# Redesigning a minibinder against an AHH domain-containing protein

Our target is an AHH domain-containing protein from Pseudoalteromonas.

Target sequence: MRSVKFGLMAYSRYAASAEKATLEQLLEEKHRPQRMTRYMSATGAGKKPPNTATHAIVSGTHELAKAARKILAKFKIRIDDPANGVYLPKNGNYIPHPAMPDASNHAKIHTELYYLNITNQLALANTRSECALILQAIATSLQNGVYGY

Starting binder: MSEKEARELVREAQRLVRRMVRKGAAKQTIRAVIGLFQDFVNQYRKTHPDVVRKLRRLIRILRRLLAKA

Predicted complex (target, then binder):
């Protein structure tokens, strides 16, 4: 089954524009959860399950995520790229979540240790592809309830 | 997944593992990448056996790295 139509075309333009953006433009871009969800829905993450939040692995705003945002910008990954997104249960009322029964609680992961772990892990990347694989590994760990925060 | 995409996945995975070995990645990072590669193995087991074989080799390297970390 292929996802086509407006959403995939919009994502393709969004991702392609990163190559022409300055580092300042990439760092100043505001995170828009609805935009990230739209692009995730059109790509491999699929439709957002009920009672989940669209979590930005690298926060668009938090002071402790500033170094991680610089790493994304270095590799031309925009803040709302699906590579930076993962669906998590909104809060403890929805845990265990039927679509992701082991997933971490979105309401509880925003700790100093979380931000440090993200930064240290992304710092291993030497290419965009490595950065994307590390982001995907983090997303998998969050959905499996084994990411340290 | 096309054959081109499958080859790119393997190349990307190999580069990441080589970098983790050179830099001595932290235990949490090694476990996360093992988990991802296991998910890929499960996903592609029936359709892309060559990819799976190569990912399993990378997982073995990562497990040895984890034991030393």
């Amino acid at each position: 089954m292929r996802s086509v139509k407006f959403g995939l075309m919009a994502y393709s333009r969004y991702a392609a524009s990163a190559e022409k953006a300055t580092l300042e433009q990439l760092l100043e871009e505001k995170h828009r959860p609805q935009r990230m969800t739209r692009y995730m829905s059109a790509t491999g993450a699929g439709k957002k399950p009920p009672n989940t939040a669209t979590h930005a692995i690298v926060s668009g705003t938090h002071e402790l995520a500033k170094a991680a945002r610089k790493i994304l910008a270095k590799f031309k990954i925009r803040i709302d790229d699906p590579a930076n997104g993962v669906y998590l249960p909104k809060n403890g009322n929805y845990i265990p979540h039927p679509a992701m029964p082991d997933a971490s609680n979105h309401a509880k992961i925003h700790t100093e240790l979380y931000y440090l772990n993200i930064t240290n892990q992304l710092a291993l990347a030497n290419t965009r592809s490595e950065c994307a694989l590390i982001l995907q590994a983090i997303a998998t760990s969050l959905q499996n309830g084994v990411y340290g925060y | 997944m096309s054959e081109k995409e499958a080859r790119e996945l393997v190349r990307e995975a190999q580069r990441l593992v080589r970098r983790m070995v050179r830099k001595g990645a932290a235990k949490q990072t090694i476990r996360a990448v093992i988990g991802l590669f296991q998910d890929f193995v499960n996903q592609y087991r029936k359709t892309h056996p060559d990819v799976v074989r190569k990912l399993r080799r990378l997982i073995r390297i990562l497990r040895r790295l984890l034991a030393k970390a």

Every structure and binding outcome here is a computational prediction, and none comes from an assay.

## Trial 1: E12A

We begin with E12A, in the binder's first helix, and the predicted verdict is strongly beneficial. The glutamate hydrogen-bonds to target S129 and rests against it. Alanine gives up the bond, keeps the contact and also meets target L133.

Nearby, binder R15 gains target E130, and binder R19 gains packing against target L124 and a hydrogen bond to N126. Binder L16 and T29 lose target L133 and L124, respectively. Plausibly, a small neutral side chain fits better than an acid beside the target's greasy L133 and acidic E130. E12A becomes the baseline, our best design so far.

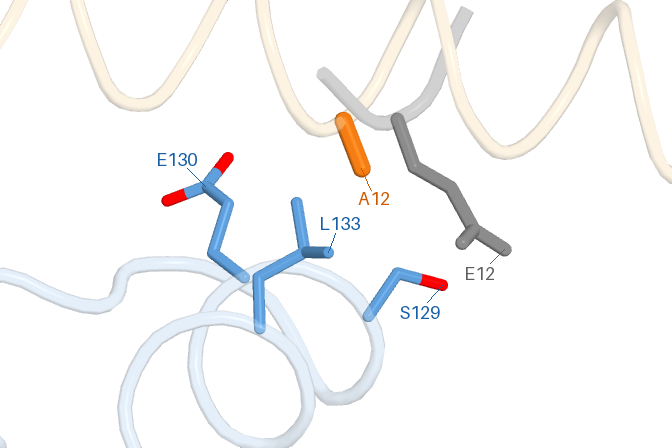
E12A with target S129, E130 and L133, showing the old side chain in gray, the new in orange and target residues in blue. Each close-up shows one of several predicted models, with close polar atoms joined by dashes; the description keeps to bonds found in a majority of the models.

## Trial 2: V33M/D39H

With V33M/D39H, in the second helix, the binder is predicted to hold tighter than the baseline. Methionine only grazes target A137, as valine does, and histidine loses the aspartate's faint touch on target T140. Binder R19 trades its recently gained contacts for a salt bridge to target E130, which binder R15 leaves.

That bridge may help, but the replacements' own contacts don't explain the gain, and we can't credit either alone. Both carry forward.

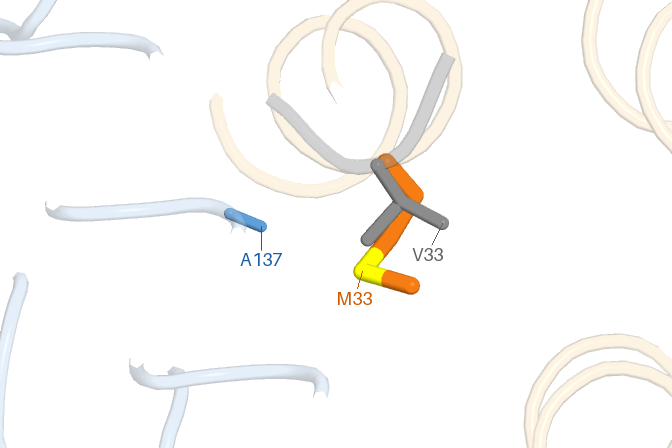
V33M beside target A137.

## Trial 3: L36M

Predicted binding after L36M is sharply reduced. In the second helix, leucine and methionine both lie against target L133, Q136 and A137, although binder A12 now loses L133. These contacts hardly explain so large a drop. Perhaps the slender, flexible methionine fills this spot less snugly. We keep leucine.

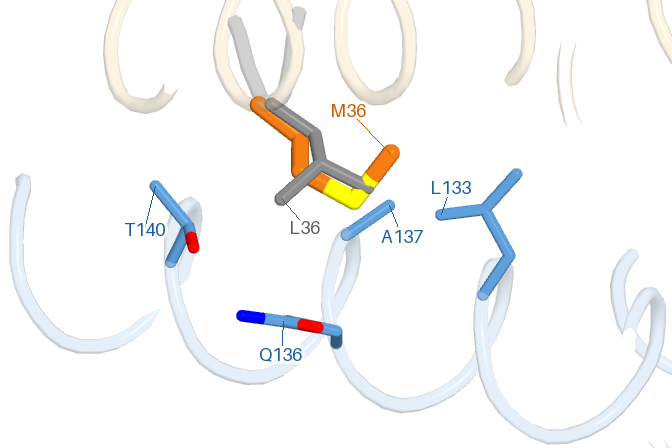
L36M with target L133, Q136, A137 and T140.

## Trial 4: A13S

Back in the first helix, the computed verdict on A13S is inconsequential. Alanine and serine each just brush target L133, so the added hydroxyl appears to offer the interface nothing. Binder A12 again loses L133, which suggests that this loss alone is cheap. The baseline stands.

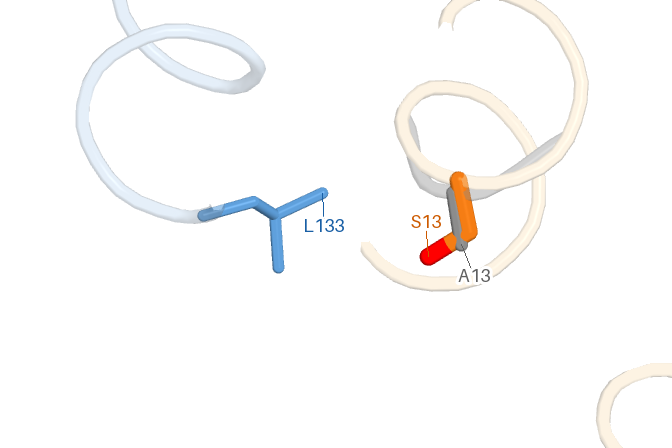
A13S beside target L133.

## Trial 5: A32L

With A32L, we expect a tighter binder than the baseline. From the second helix, alanine scarcely reaches target A137 and S141. Leucine settles against target Q121, A137, I138 and Y147. Binder H39 also picks up target T140, while binder Q28 loses its hydrogen bond to target N117.

The likely lesson is that a larger nonpolar side chain buries a mostly hydrophobic patch that alanine leaves open. A32L joins the baseline.

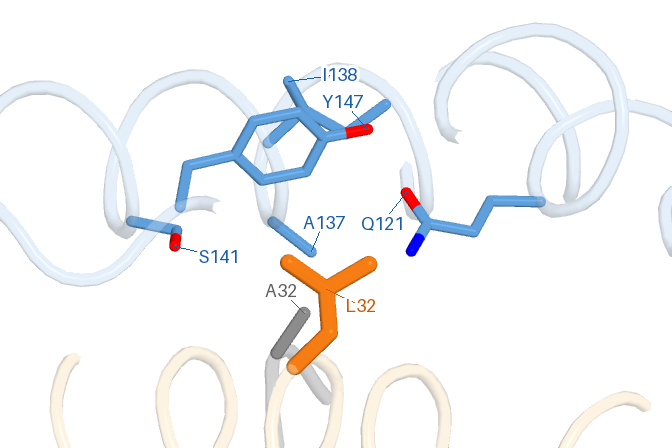
A32L with target Q121, A137, I138, S141 and Y147.

## Trial 6: Q28T

Modelled binding after Q28T appears unchanged. This second-helix glutamine skims target N117, Q121 and G148, and the shorter threonine skims only Q121. Binder E8 gains packing and a hydrogen bond with target S129, to no evident benefit. Glutamine stays.

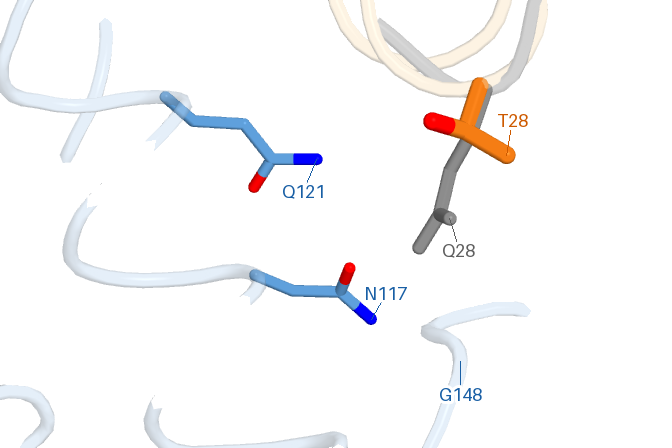
Q28T near target N117, Q121 and G148.

## Trial 7: Q28N

For Q28N, the predicted verdict is neutral. Asparagine presents the same amide on a shorter arm and hydrogen-bonds to target N117. Binder E8 again bonds to target S129, and binder R19 leans on target L124. A hydrogen bond at the rim may merely replace one with water. We keep the baseline.

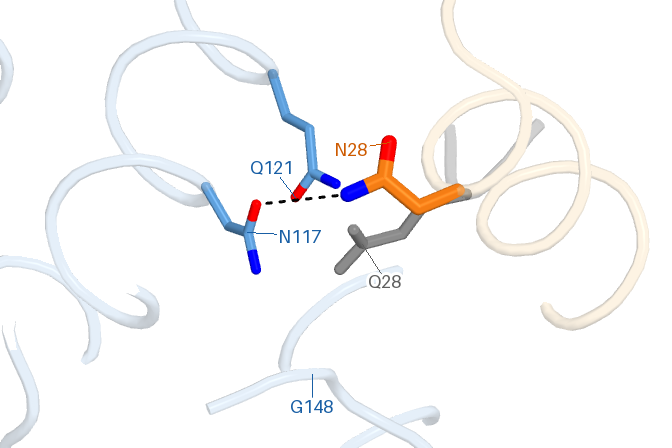
Q28N near target N117, Q121 and G148.

## Trial 8: R19Y/L32Y

With R19Y/L32Y, one replacement in each helix, the binder is predicted to be far looser than the baseline. No reliable bound arrangement emerges, so we have no new contacts to read.

We can see what is at stake, though. Binder R19 bonds to the target's L124 backbone, rests on N126 and pairs with E130, and tyrosine cannot supply its charge. At position 32, a rigid ring might crowd the patch that leucine fills. Either could be responsible, and we keep neither.

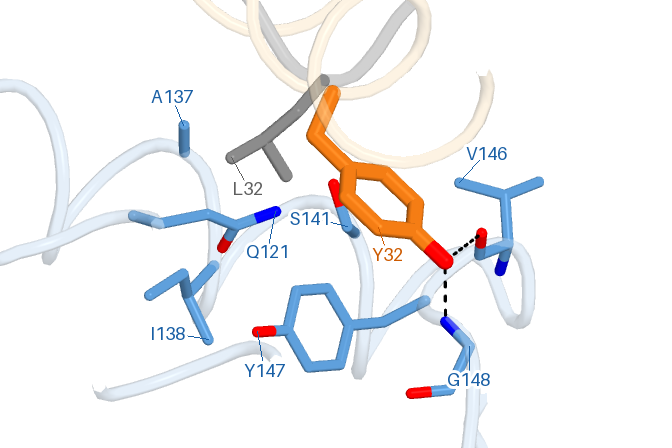
L32Y with target residues including Q121, A137, I138 and Y147.

## Trial 9: A13Q/L16W

Computed binding after A13Q/L16W, both in the first helix, is greatly reduced. In the baseline, binder L16 nestles among target L124, E130, L133 and I134, while A13 grazes L133. Now the binder sits differently. Glutamine meets target Q121 and L124, and tryptophan lands on target Q121, A137, I138, S141 and Y147, hydrogen-bonding to S141.

Notice that this is largely the patch binder L32 normally occupies. The bulkier pair probably cannot fit the original arrangement, though we can't separate their effects. Both are dropped.

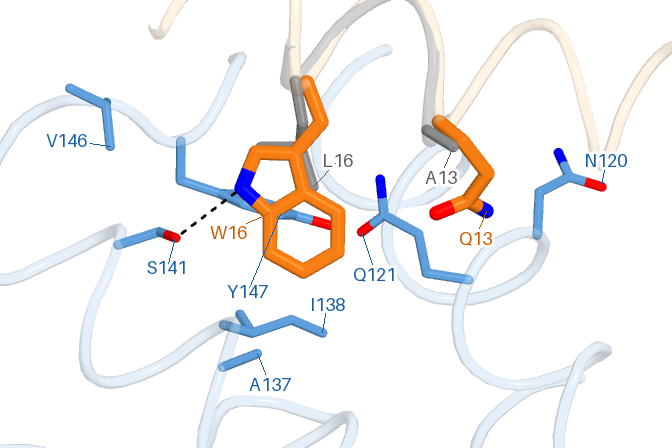
A13Q/L16W, with the old binder laid onto the new pose, near target residues including Q121, I138, S141 and Y147.

## Trial 10: F37L/F40I

The modelled verdict on F37L/F40I, in the second helix, is inconsequential. Position 37 has no lasting target contact with either side chain. At 40, phenylalanine's packing against target L133 gives way to a light touch on target Q136. Neither ring seems essential, and the baseline stands.

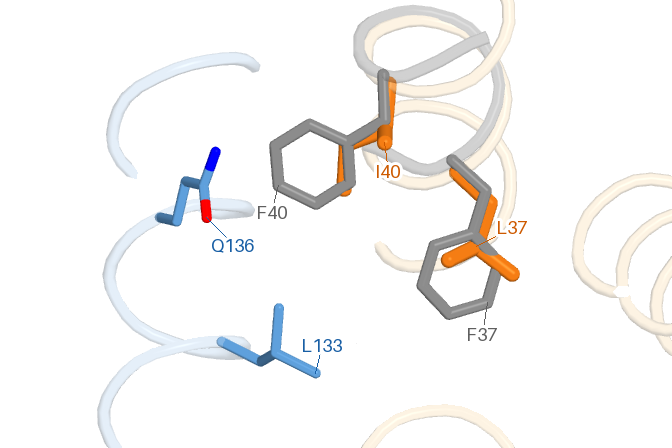
F37L/F40I with target L133 and Q136.

## Trial 11: Q28S

With Q28S, the binder is expected to be on par with the baseline. Of glutamine's glancing contacts, serine retains only target Q121. Shortening this side chain seems to cost little, presumably because it holds so little. We stay with glutamine.

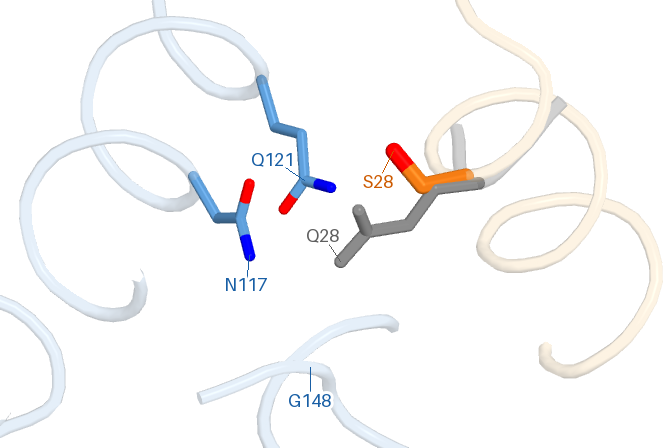
Q28S near target N117, Q121 and G148.

## Trial 12: Q28K

Predicted binding after Q28K looks unchanged. Lysine hydrogen-bonds to target N117, which glutamine only skims, and binder R19 and M20 gain packing against target L124. The added charge and contacts bring no apparent net advantage, so lysine is not adopted.

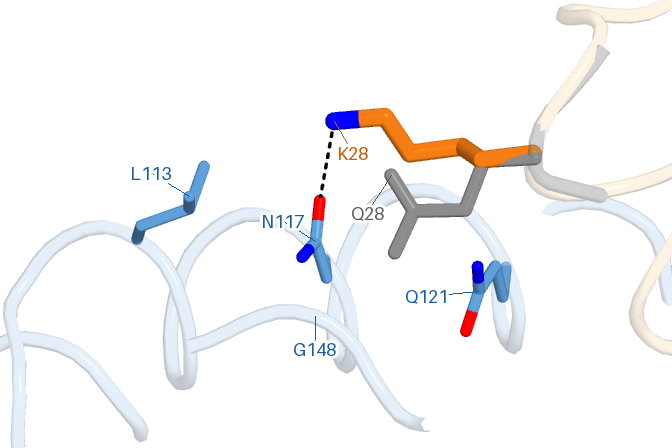
Q28K with target L113, N117, Q121 and G148.

## Trial 13: L32A/L36Q

For L32A/L36Q, the computed verdict is strongly detrimental. Position 32 retains only target A137. Glutamine at 36 keeps target Q136 and A137 and bonds to T140, but loses L133. Elsewhere, binder Q28 gains target Y147 and a bond to the G148 backbone, binder M33 reaches target L133, and binder H39 leaves target T140.

We have already seen leucine outperform alanine at 32, so that reversal probably explains part of the loss. Placing a polar amide against a greasy surface may add to it. Both leucines stay.

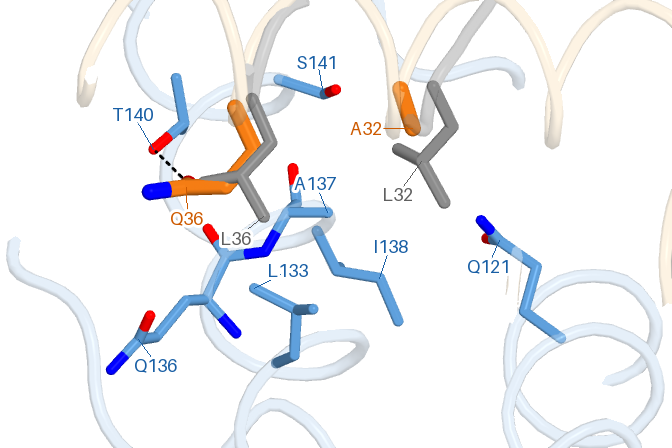
L32A/L36Q with target residues including Q121, L133, A137, I138 and T140.

## Trial 14: L36F

Modelled binding after L36F seems about the same. Phenylalanine keeps leucine's target partners, L133, Q136 and A137, and adds T140. Around it, binder L9 and M33 gain target L133, binder L16 and F40 lose it, and L16 also leaves target E130. The ring apparently redistributes the packing without improving it, so leucine remains.

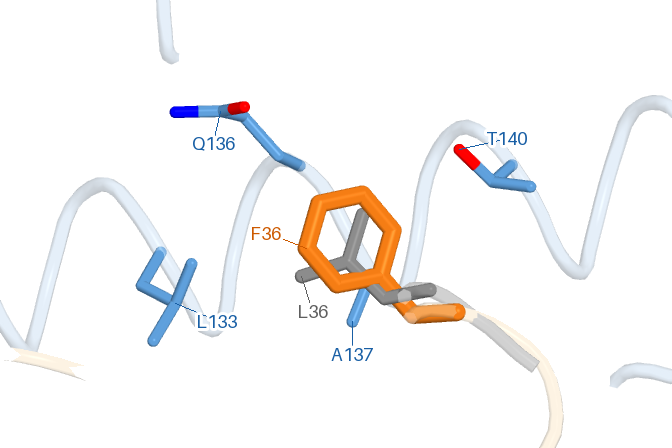
L36F with target L133, Q136, A137 and T140.

## Trial 15: L9I

After L9I, in the first helix, computed binding is tentatively unchanged. Both isomers make only glancing contact with target L133, so moving the branch point probably matters little. Binder F40 gains target Q136, but the baseline holds.

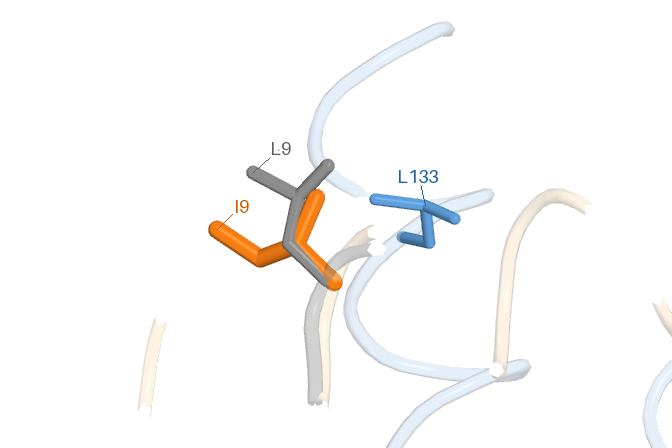
L9I beside target L133.

## Trial 16: L32M

The predicted verdict on L32M is neutral. Methionine covers the same target residues as leucine, Q121, A137, I138 and Y147, and binder Q28 regains its bond to target N117. This patch seems to accept either medium-sized nonpolar chain. Recall that the same swap is costly at 36, so a conservative replacement depends on its setting. We keep leucine.

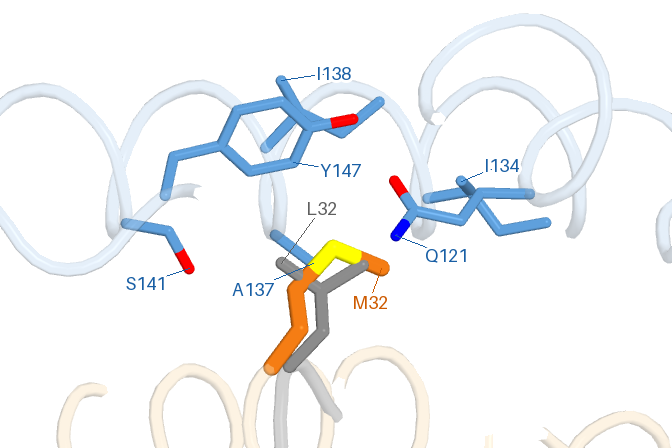
L32M with target residues including Q121, A137, I138 and Y147.

## Trial 17: Q28M

With Q28M, the binder is predicted to match the baseline. Methionine rests against target N117 in place of glutamine's light contacts. Polar, charged and nonpolar side chains fare alike here, suggesting that this position contributes little. Glutamine stays.

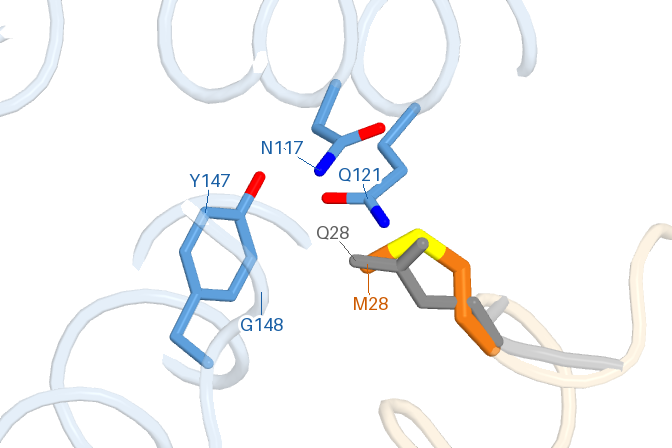
Q28M with target N117, Q121, Y147 and G148.

## The resulting design: E12A/A32L/V33M/D39H

Our best design carries E12A/A32L/V33M/D39H. It is predicted to bind far better than the start, with a confidently modelled interface.

Final binder: MSEKEARELVRAAQRLVRRMVRKGAAKQTIRLMIGLFQHFVNQYRKTHPDVVRKLRRLIRILRRLLAKA

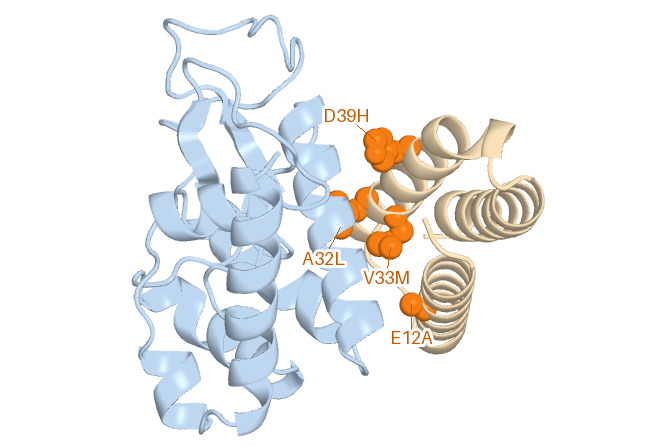
The whole final complex, with the target pale blue, the binder pale orange and side chains that differ from the start as orange spheres.

So what does this target want? The predictions favor a nonpolar face spanning both binder helices. Binder L16 covers target L124, E130, L133 and I134. Position 32 suits leucine or methionine, reaching target Q121, A137, I138 and Y147. Position 36 suits leucine or phenylalanine against target L133, Q136 and A137.

Around that core, they favor a small alanine over glutamate at binder position 12. The favored design also keeps binder R19, with its salt bridge to target E130 and its bond to the L124 backbone. Binder T29, H39 and F40 add contacts with target Q121, T140 and L133, respectively, though H39 is supported only together with M33. Position 28 tolerates everything tried, and extra hydrogen bonds there bring no predicted gain.

Finally, the predictions argue against methionine at 36 and alanine at 32. They also disfavor the bulky pairs R19Y/L32Y and A13Q/L16W, and the less hydrophobic core left by L32A/L36Q.